# Recognition of KaiA by a helical minibinder

The target, from the Cylindrospermopsis circadian clock protein KaiA: MTDGERQELLKKLKLDYGRILLNYFSVDQNLKTTIDQFISTLFCANIPVPQVIEIHMELIDEFSKQLKLEGRSDETLLDYRLTLIDVLANLCEVYRCSTSRIT

The starting binder, 63 residues long: NSDENYEKFMKLAYLVEKLIDARFKAIEEGESEEVIEEIKELLDEVIELLDEVLKEIKEEAQQ

Backbone model:
């Protein structure tokens, strides 16, 4: 993967993760599919976990600032903690189960 | 085995989340740069451990 292709992928991943964060507590019937697709992208592109965590940290900073600017800080006690844990757990499980034939 | 490594991964993932939250709160509360950097250093160490455990999980899955 070229550096340009990697930058475009990381940009897309940041957008996708942001959608997951914003919708985590909504009753969104497509959220599981969105998370599964996000995990599949991370797995297939072999994105390092430190990079996933960096994306998460950037977004929680950006979202906190955006909520304050819109005067919506009281509306959203988003539990971003659960989102990161879900993503990491699912990614780990995909690696654990990928191509493995448990004997 | 993969169950032990999965448990290690999740313990480290939880610790990463707690350190991210601690760093975020330290910044919001106006803690010194020294405190915030100390949390970041610990966070980076735990992230490295998490990545190492995931590497082990990947290796087991490929065998």
């Amino acid at each position: 993967m070229t550096d340009g292709e990697r930058q475009e992928l990381l940009k897309k991943l940041k957008l996708d993760y942001g959608r997951i964060l914003l919708n985590y507590f909504s009753v969104d019937q497509n959220l599981k599919t969105t998370i599964d697709q996000f995990i599949s992208t991370l797995f297939c592109a072999n994105i390092p976990v430190p990079q996933v965590i960096e994306i998460h940290m950037e977004l929680i900073d950006e979202f906190s600032k955006q909520l304050k600017l819109e005067g919506r800080s009281d509306e959203t006690l988003l539990d971003y903690r659960l989102t990161l844990i879900d993503v990491l757990a699912n990614l780990c499980e995909v690696y654990r189960c990928s191509t493995s034939r448990i004997t | 085995n993969s169950d032990e490594n999965y448990e290690k991964f999740m313990k480290l993932a939880y610790l990463v989340e707690k350190l991210i939250d601690a760093r975020f709160k330290a910044i919001e509360e106006g803690e010194s740069e020294e405190v915030i950097e100390e949390i970041k250093e610990l966070l980076d160490e735990v992230i490295e451990l998490l990545d190492e455990v995931l590497k082990e999980i990947k290796e087991e899955a490929q065998q």

The site was largely helical, with KaiA's hydrophobic Val49, Pro50, Ile53, Met57, Ile85 and Leu88 accompanied by Tyr95 and two arginines, Arg81 and Arg96. The binder covered it with two helices. All structures and binding outcomes were computed, and none was checked by measurement. Each trial altered the incumbent, the best binder up to that point.

## Trial 1: E17K and I57V

Together, E17K and I57V were predicted to impair binding severely. The binder's Glu17 had formed a salt bridge with KaiA's Arg81, while its Ile57 lay against the target's Tyr95 and Arg96. Lysine may have been repelled and valine may have been too short, but the variant could not be placed reliably.

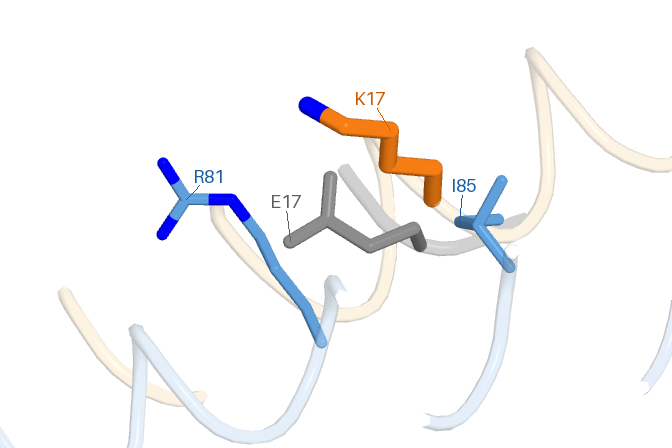
E17K beside KaiA's Arg81 and Ile85, with the old side chain gray, the new one orange and target residues blue. Each close-up shows one of several predicted models, with close polar atoms joined by dashes; the text counts only contacts that most of the models share.

## Trial 2: E17S and A61L

With E17S and A61L, predicted affinity was far lower. Serine kept contact with KaiA's Ile85 but lost Arg81. Leucine reached the target's Thr99, which alanine had only grazed, while the binder's Ile57 lost Arg96. Either change could have been responsible.

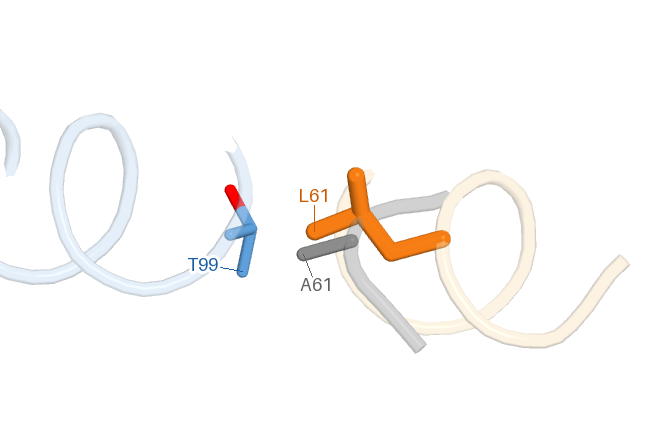
A61L near KaiA's Thr99, with the old binder superimposed on the new pose.

## Trial 3: L54I and A61M

L54I and A61M lowered predicted affinity sharply. Isoleucine retained leucine's partners, KaiA's Val49 and Tyr95, and methionine added packing against the target's Arg96 and Thr99. These contacts did not explain the decline.

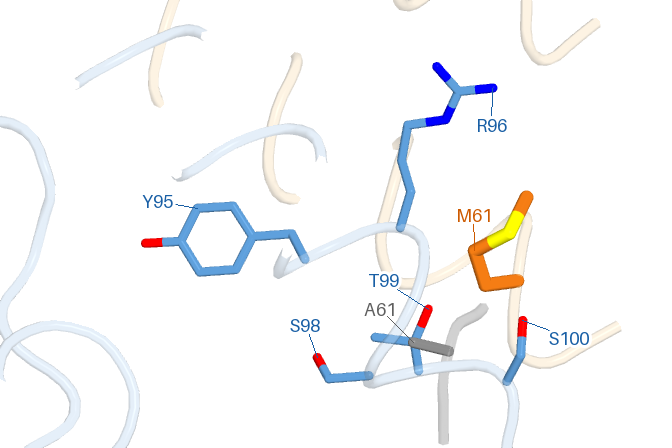
A61M beside KaiA's Tyr95, Arg96 and Thr99.

## Trial 4: M10Q and K58E

The pairing of M10Q with K58E was predicted to impair binding greatly. Glutamate exchanged lysine's hydrogen bond to KaiA's Asn46 for a salt bridge with Arg101. Polar glutamine largely gave up methionine's packing on the target's Ala89, a loss that may have outweighed the new charge pair.

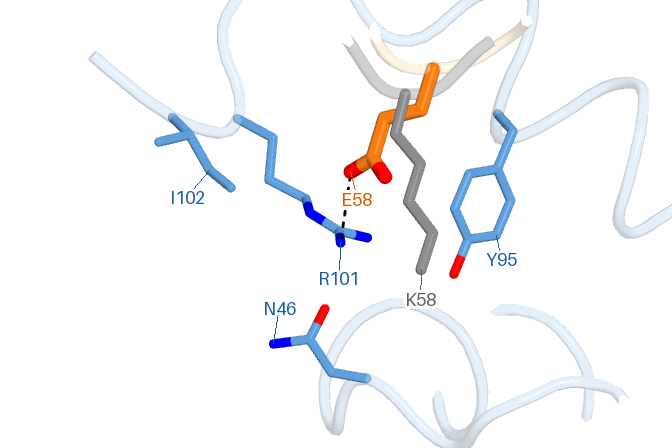
K58E with KaiA's Asn46, Tyr95 and Arg101.

## Trial 5: D51K and I57W

Predicted affinity fell steeply with D51K and I57W. The binder's Asp51 had rested on KaiA's Pro50, and its Ile57 on Tyr95 and Arg96. No dependable pose emerged, so crowding by tryptophan remained a conjecture, inseparable from the charge reversal.

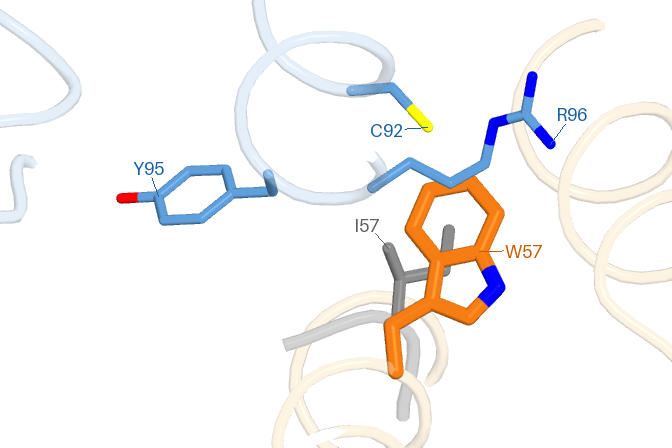
I57W superimposed on the earlier pose, near KaiA's Cys92, Tyr95 and Arg96.

## Trial 6: D3Q and A61Y

D3Q and A61Y gave a much lower predicted affinity. Neutral glutamine could not maintain aspartate's salt bridge with KaiA's Arg96. Tyrosine reached the target's Thr99, but, as with leucine and methionine, a larger residue at binder position 61 brought contact without evident benefit.

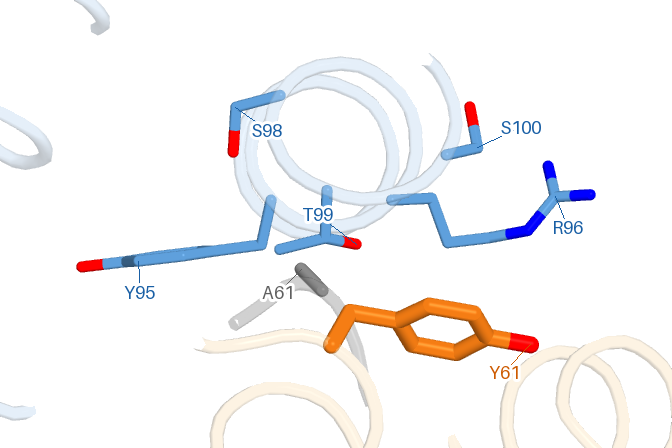
A61Y beside KaiA's Tyr95, Arg96 and Thr99.

## Trial 7: F24Y and A61P

F24Y with A61P was predicted to impair binding. Where phenylalanine had touched KaiA's Ser64, tyrosine packed on Ile60 and hydrogen-bonded to the backbone of Asp61. Proline made no lasting target contact and, lacking an amide hydrogen, may have disturbed the end of the binder's second helix.

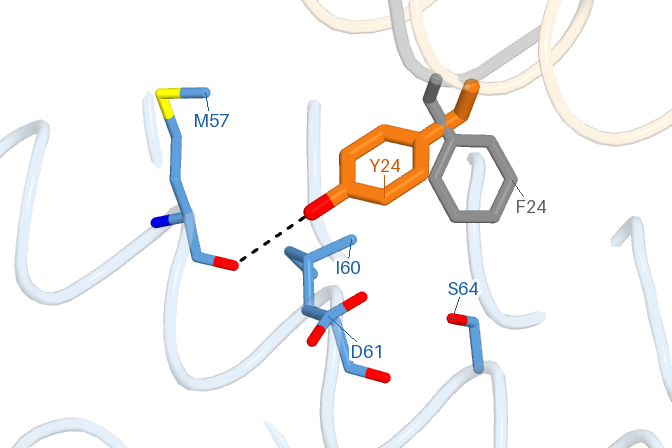
F24Y among KaiA's Met57, Ile60, Asp61 and Ser64.

## Trial 8: I57A and K58W

For I57A and K58W, the prediction was a large loss of affinity. Alanine removed most of the side chain facing KaiA's Tyr95 and Arg96, and tryptophan replaced the lysine bonded to the target's Asn46. The resulting pose was too uncertain to interpret.

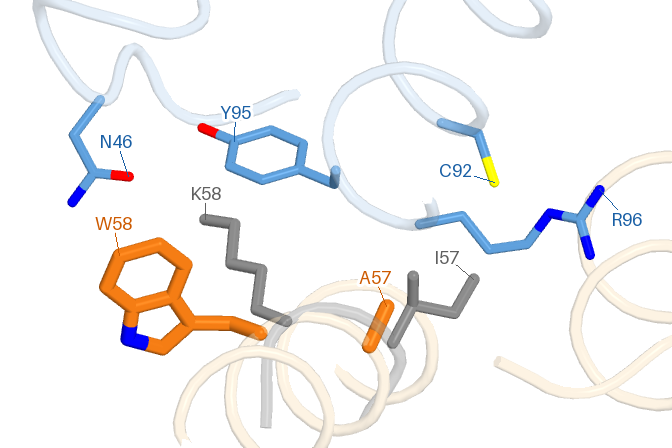
K58W and I57A superimposed on the earlier pose, near KaiA's Asn46, Tyr95 and Arg96.

## Trial 9: A13V and E17M

A13V and E17M left predicted affinity about the same, and the incumbent stayed. Valine added KaiA's Ile85 to alanine's contact with Leu88. Methionine lost the salt bridge but lay against the target's Arg81, Leu84 and Ile85, suggesting that nonpolar packing could compensate for the charge pair.

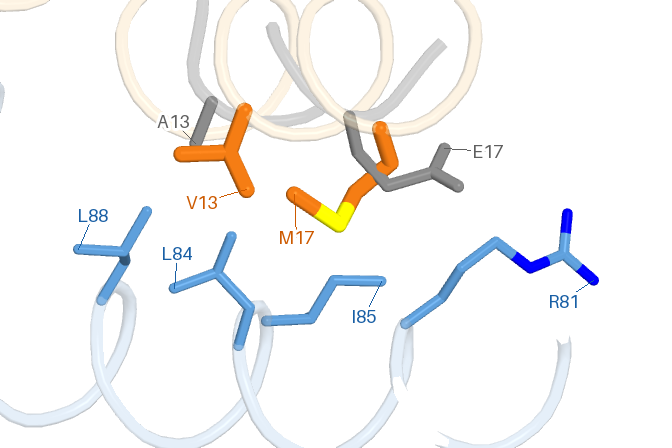
E17M and A13V against KaiA's Arg81, Leu84, Ile85 and Leu88.

## Trial 10: E17T and E28N

E17T and E28N were predicted to improve binding, and both entered the incumbent. Threonine surrendered the salt bridge but packed on KaiA's Arg81, Leu84 and Ile85, perhaps helped by the methyl group that serine lacked. Glu28 of the binder had scarcely reached the target's Lys68, whereas asparagine hydrogen-bonded to the target's Asp74, which the binder's Phe24 now also touched. The credit could not be divided.

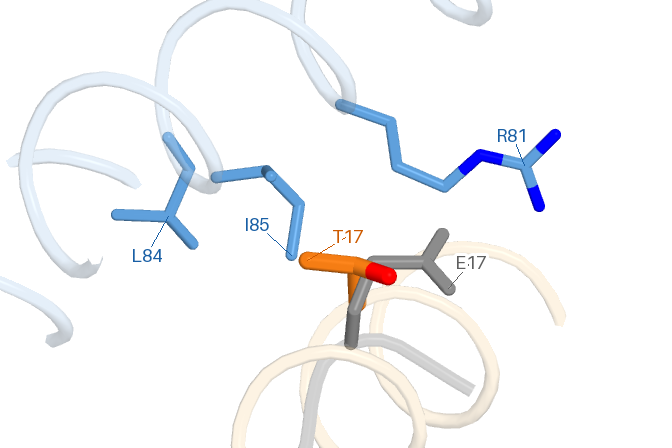
E17T against KaiA's Arg81, Leu84 and Ile85.

## Trial 11: M10Y and D51E

Against the new incumbent, M10Y and D51E had far lower predicted affinity. Tyrosine met KaiA's Ile85 instead of methionine's partner Ala89, while glutamate stayed on Pro50. The binder's Leu54 lost the target's Val49, and its Phe24 and Lys25 gained Leu78, hinting at an unfavorable shift across the site.

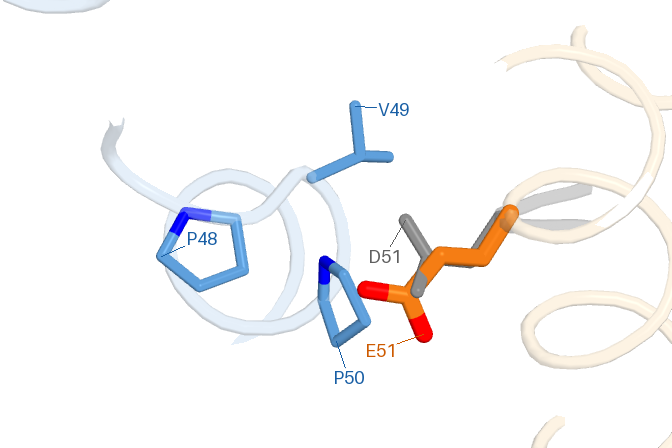
D51E beside KaiA's Pro48, Val49 and Pro50.

## Trial 12: K18D and N28E

Predicted affinity was essentially unchanged by K18D and N28E, and neither was kept. Aspartate formed a salt bridge with KaiA's Arg81, which lysine had only brushed. Restoring glutamate at binder position 28 gave contact with the target's Lys68, but replaced the hydrogen bond to Asp74 with a pairing of like charges. Gain and loss may have cancelled.

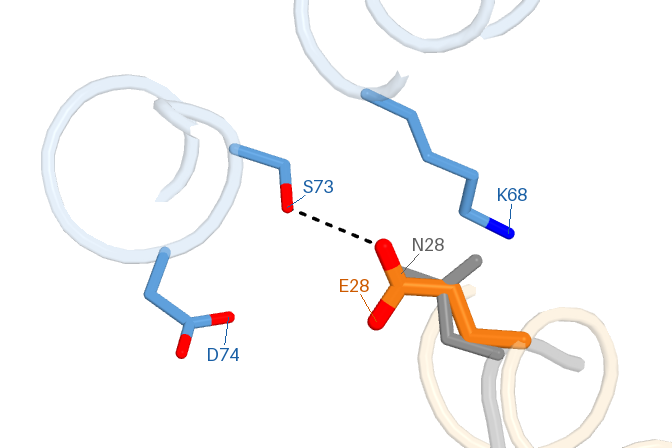
N28E near KaiA's Lys68, Ser73 and Asp74.

## Trial 13: F9L and L50I

F9L combined with L50I was predicted to impair binding heavily. The binder's Phe9 had spanned KaiA's Leu88 and Cys92, but leucine held only Cys92. Isoleucine drew away from the target's Val49, and the binder's Tyr6 and Val16 lost Arg96 and Ile53, respectively. The hydrophobic fit appeared to have loosened.

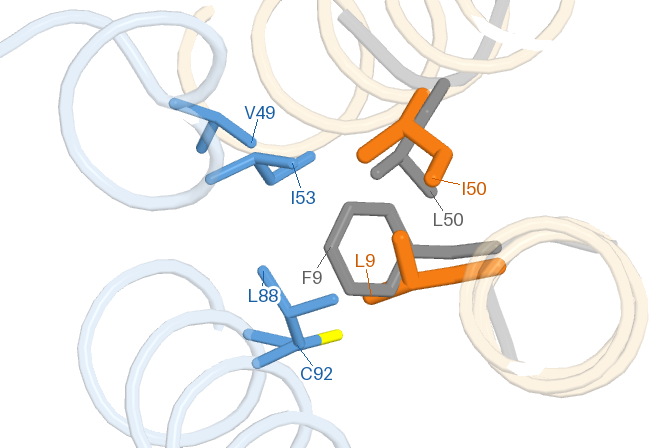
F9L and L50I with KaiA's Val49, Ile53, Leu88 and Cys92.

## Trial 14: A13G and L50I

Predicted affinity was lower with A13G and L50I. This time isoleucine kept KaiA's Val49, but glycine lost most of alanine's contact with Leu88, and the binder's Phe24 and Asn28 both left the target's Asp74. Glycine's flexibility may also have weakened the first helix.

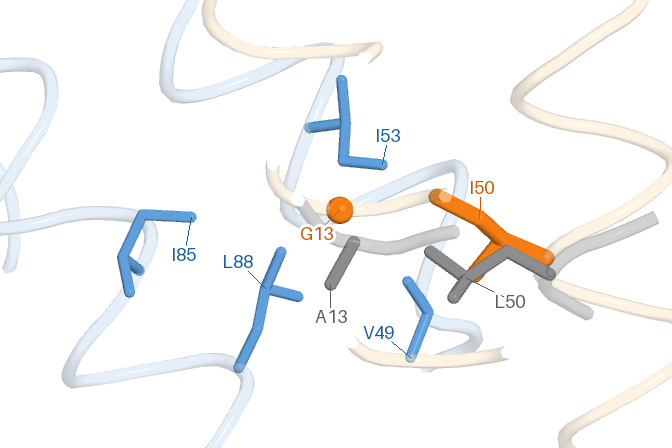
L50I and A13G with KaiA's Val49, Ile53, Ile85 and Leu88.

## Trial 15: D51M and I57Y

A large drop in predicted affinity followed D51M and I57Y. The replaced residues had contacted KaiA's Pro50 and Arg96, respectively. As with every earlier substitution of the binder's Ile57, no credible pose was found, suggesting a narrow preference for its size and shape.

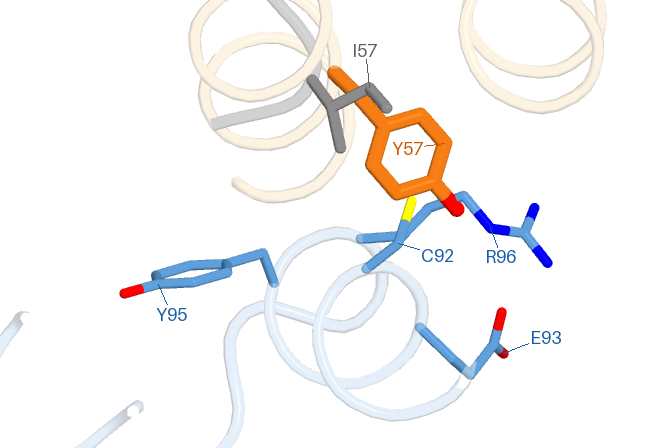
I57Y superimposed on the earlier pose, near KaiA's Cys92, Tyr95 and Arg96.

## Trial 16: S2E and F9G

S2E and F9G were predicted to impair binding markedly. Serine had been marginal beside KaiA's Arg96, and glutamate found no stable partner. Glycine abandoned the target's Leu88 and nearly lost Cys92. The binder's Leu50 and Leu54 picked up those residues, respectively, but apparently could not make up for the missing ring.

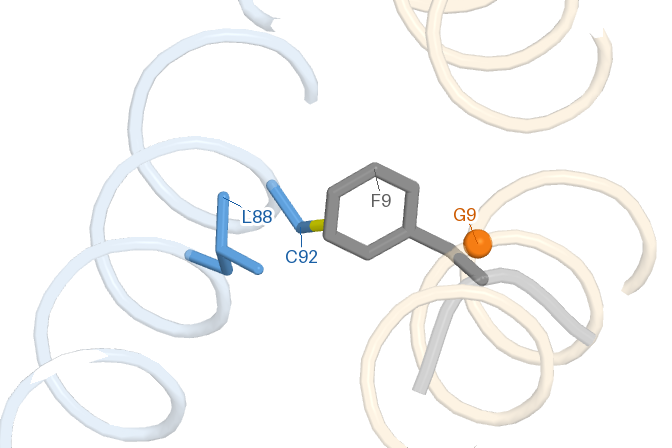
F9G opposite KaiA's Leu88 and Cys92.

## Trial 17: F24L and K58E

With F24L and K58E, predicted affinity was higher, and both were carried forward. Leucine kept phenylalanine's hydrophobic partners, KaiA's Ile60 and Leu77, while releasing the polar Ser64 and Asp74. Glutamate preserved lysine's packing on the target's Tyr95 and added a salt bridge with Arg101. Neither change was isolated, although the result made M10Q the likelier liability in trial 4.

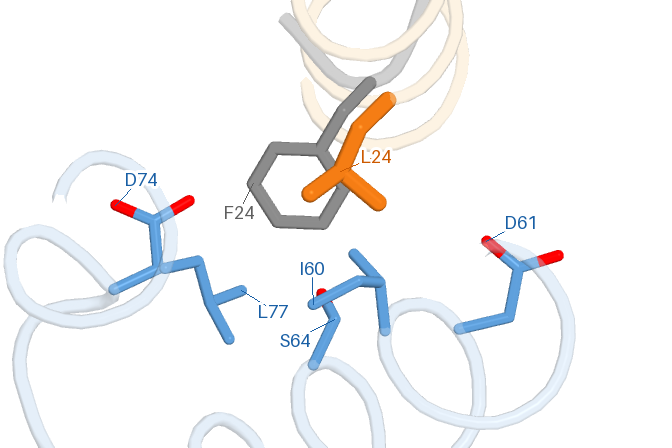
F24L among KaiA's Ile60, Asp61, Ser64, Asp74 and Leu77.

## What KaiA asked of a binder

The best design carried E17T, F24L, E28N and K58E. Its interface was modelled with confidence, and its predicted affinity was higher than that of the starting binder.

Final sequence: NSDENYEKFMKLAYLVTKLIDARLKAINEGESEEVIEEIKELLDEVIELLDEVLKEIEEEAQQ

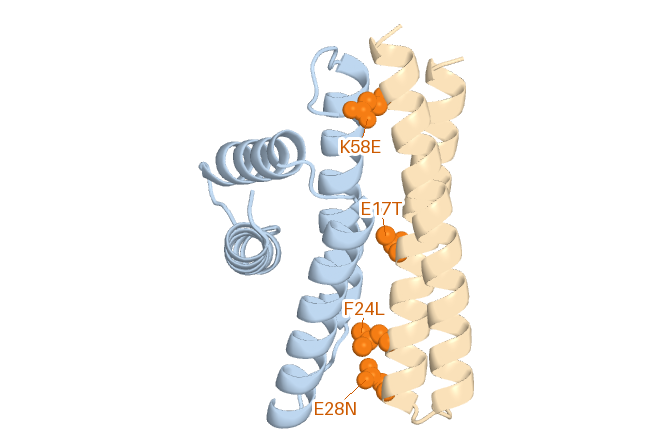
The final complex, with KaiA pale blue, the binder pale orange and the side chains of E17T, F24L, E28N and K58E as orange spheres.

Because changes came in pairs, the preferences at single positions remained inferences. The predictions favored a closely fitted, largely nonpolar center. On the binder's first helix, Phe9 covered KaiA's Leu88 and Cys92, Met10 met Ala89, Thr17 lay on Leu84 and Ile85, and Leu24 joined Ile60 and Leu77. On the second, Ile47 and Asp51 rested on the target's Pro50, Leu54 on Val49 and Tyr95, and Ile57 on Arg96. The binder's Val16, Ile20 and Leu43, never varied, covered the target's Ile53 and Met57.

Around this center, the predictions favored complementary polar groups. The binder's Asp3, Asp21 and Glu58 paired with KaiA's Arg96, Arg81 and Arg101, respectively, and a neutral Asn28 suited the target's Asp74.

The predictions counted against designs that replaced the binder's Ile57, shrank Phe9, exchanged Met10 or Asp51, or put isoleucine in place of Leu50 or Leu54. They also disfavored those with glycine at binder position 13, or proline or a large side chain at 61. Overall, they favored preserving the hydrophobic fit and matching charges at its rim over simply adding contacts.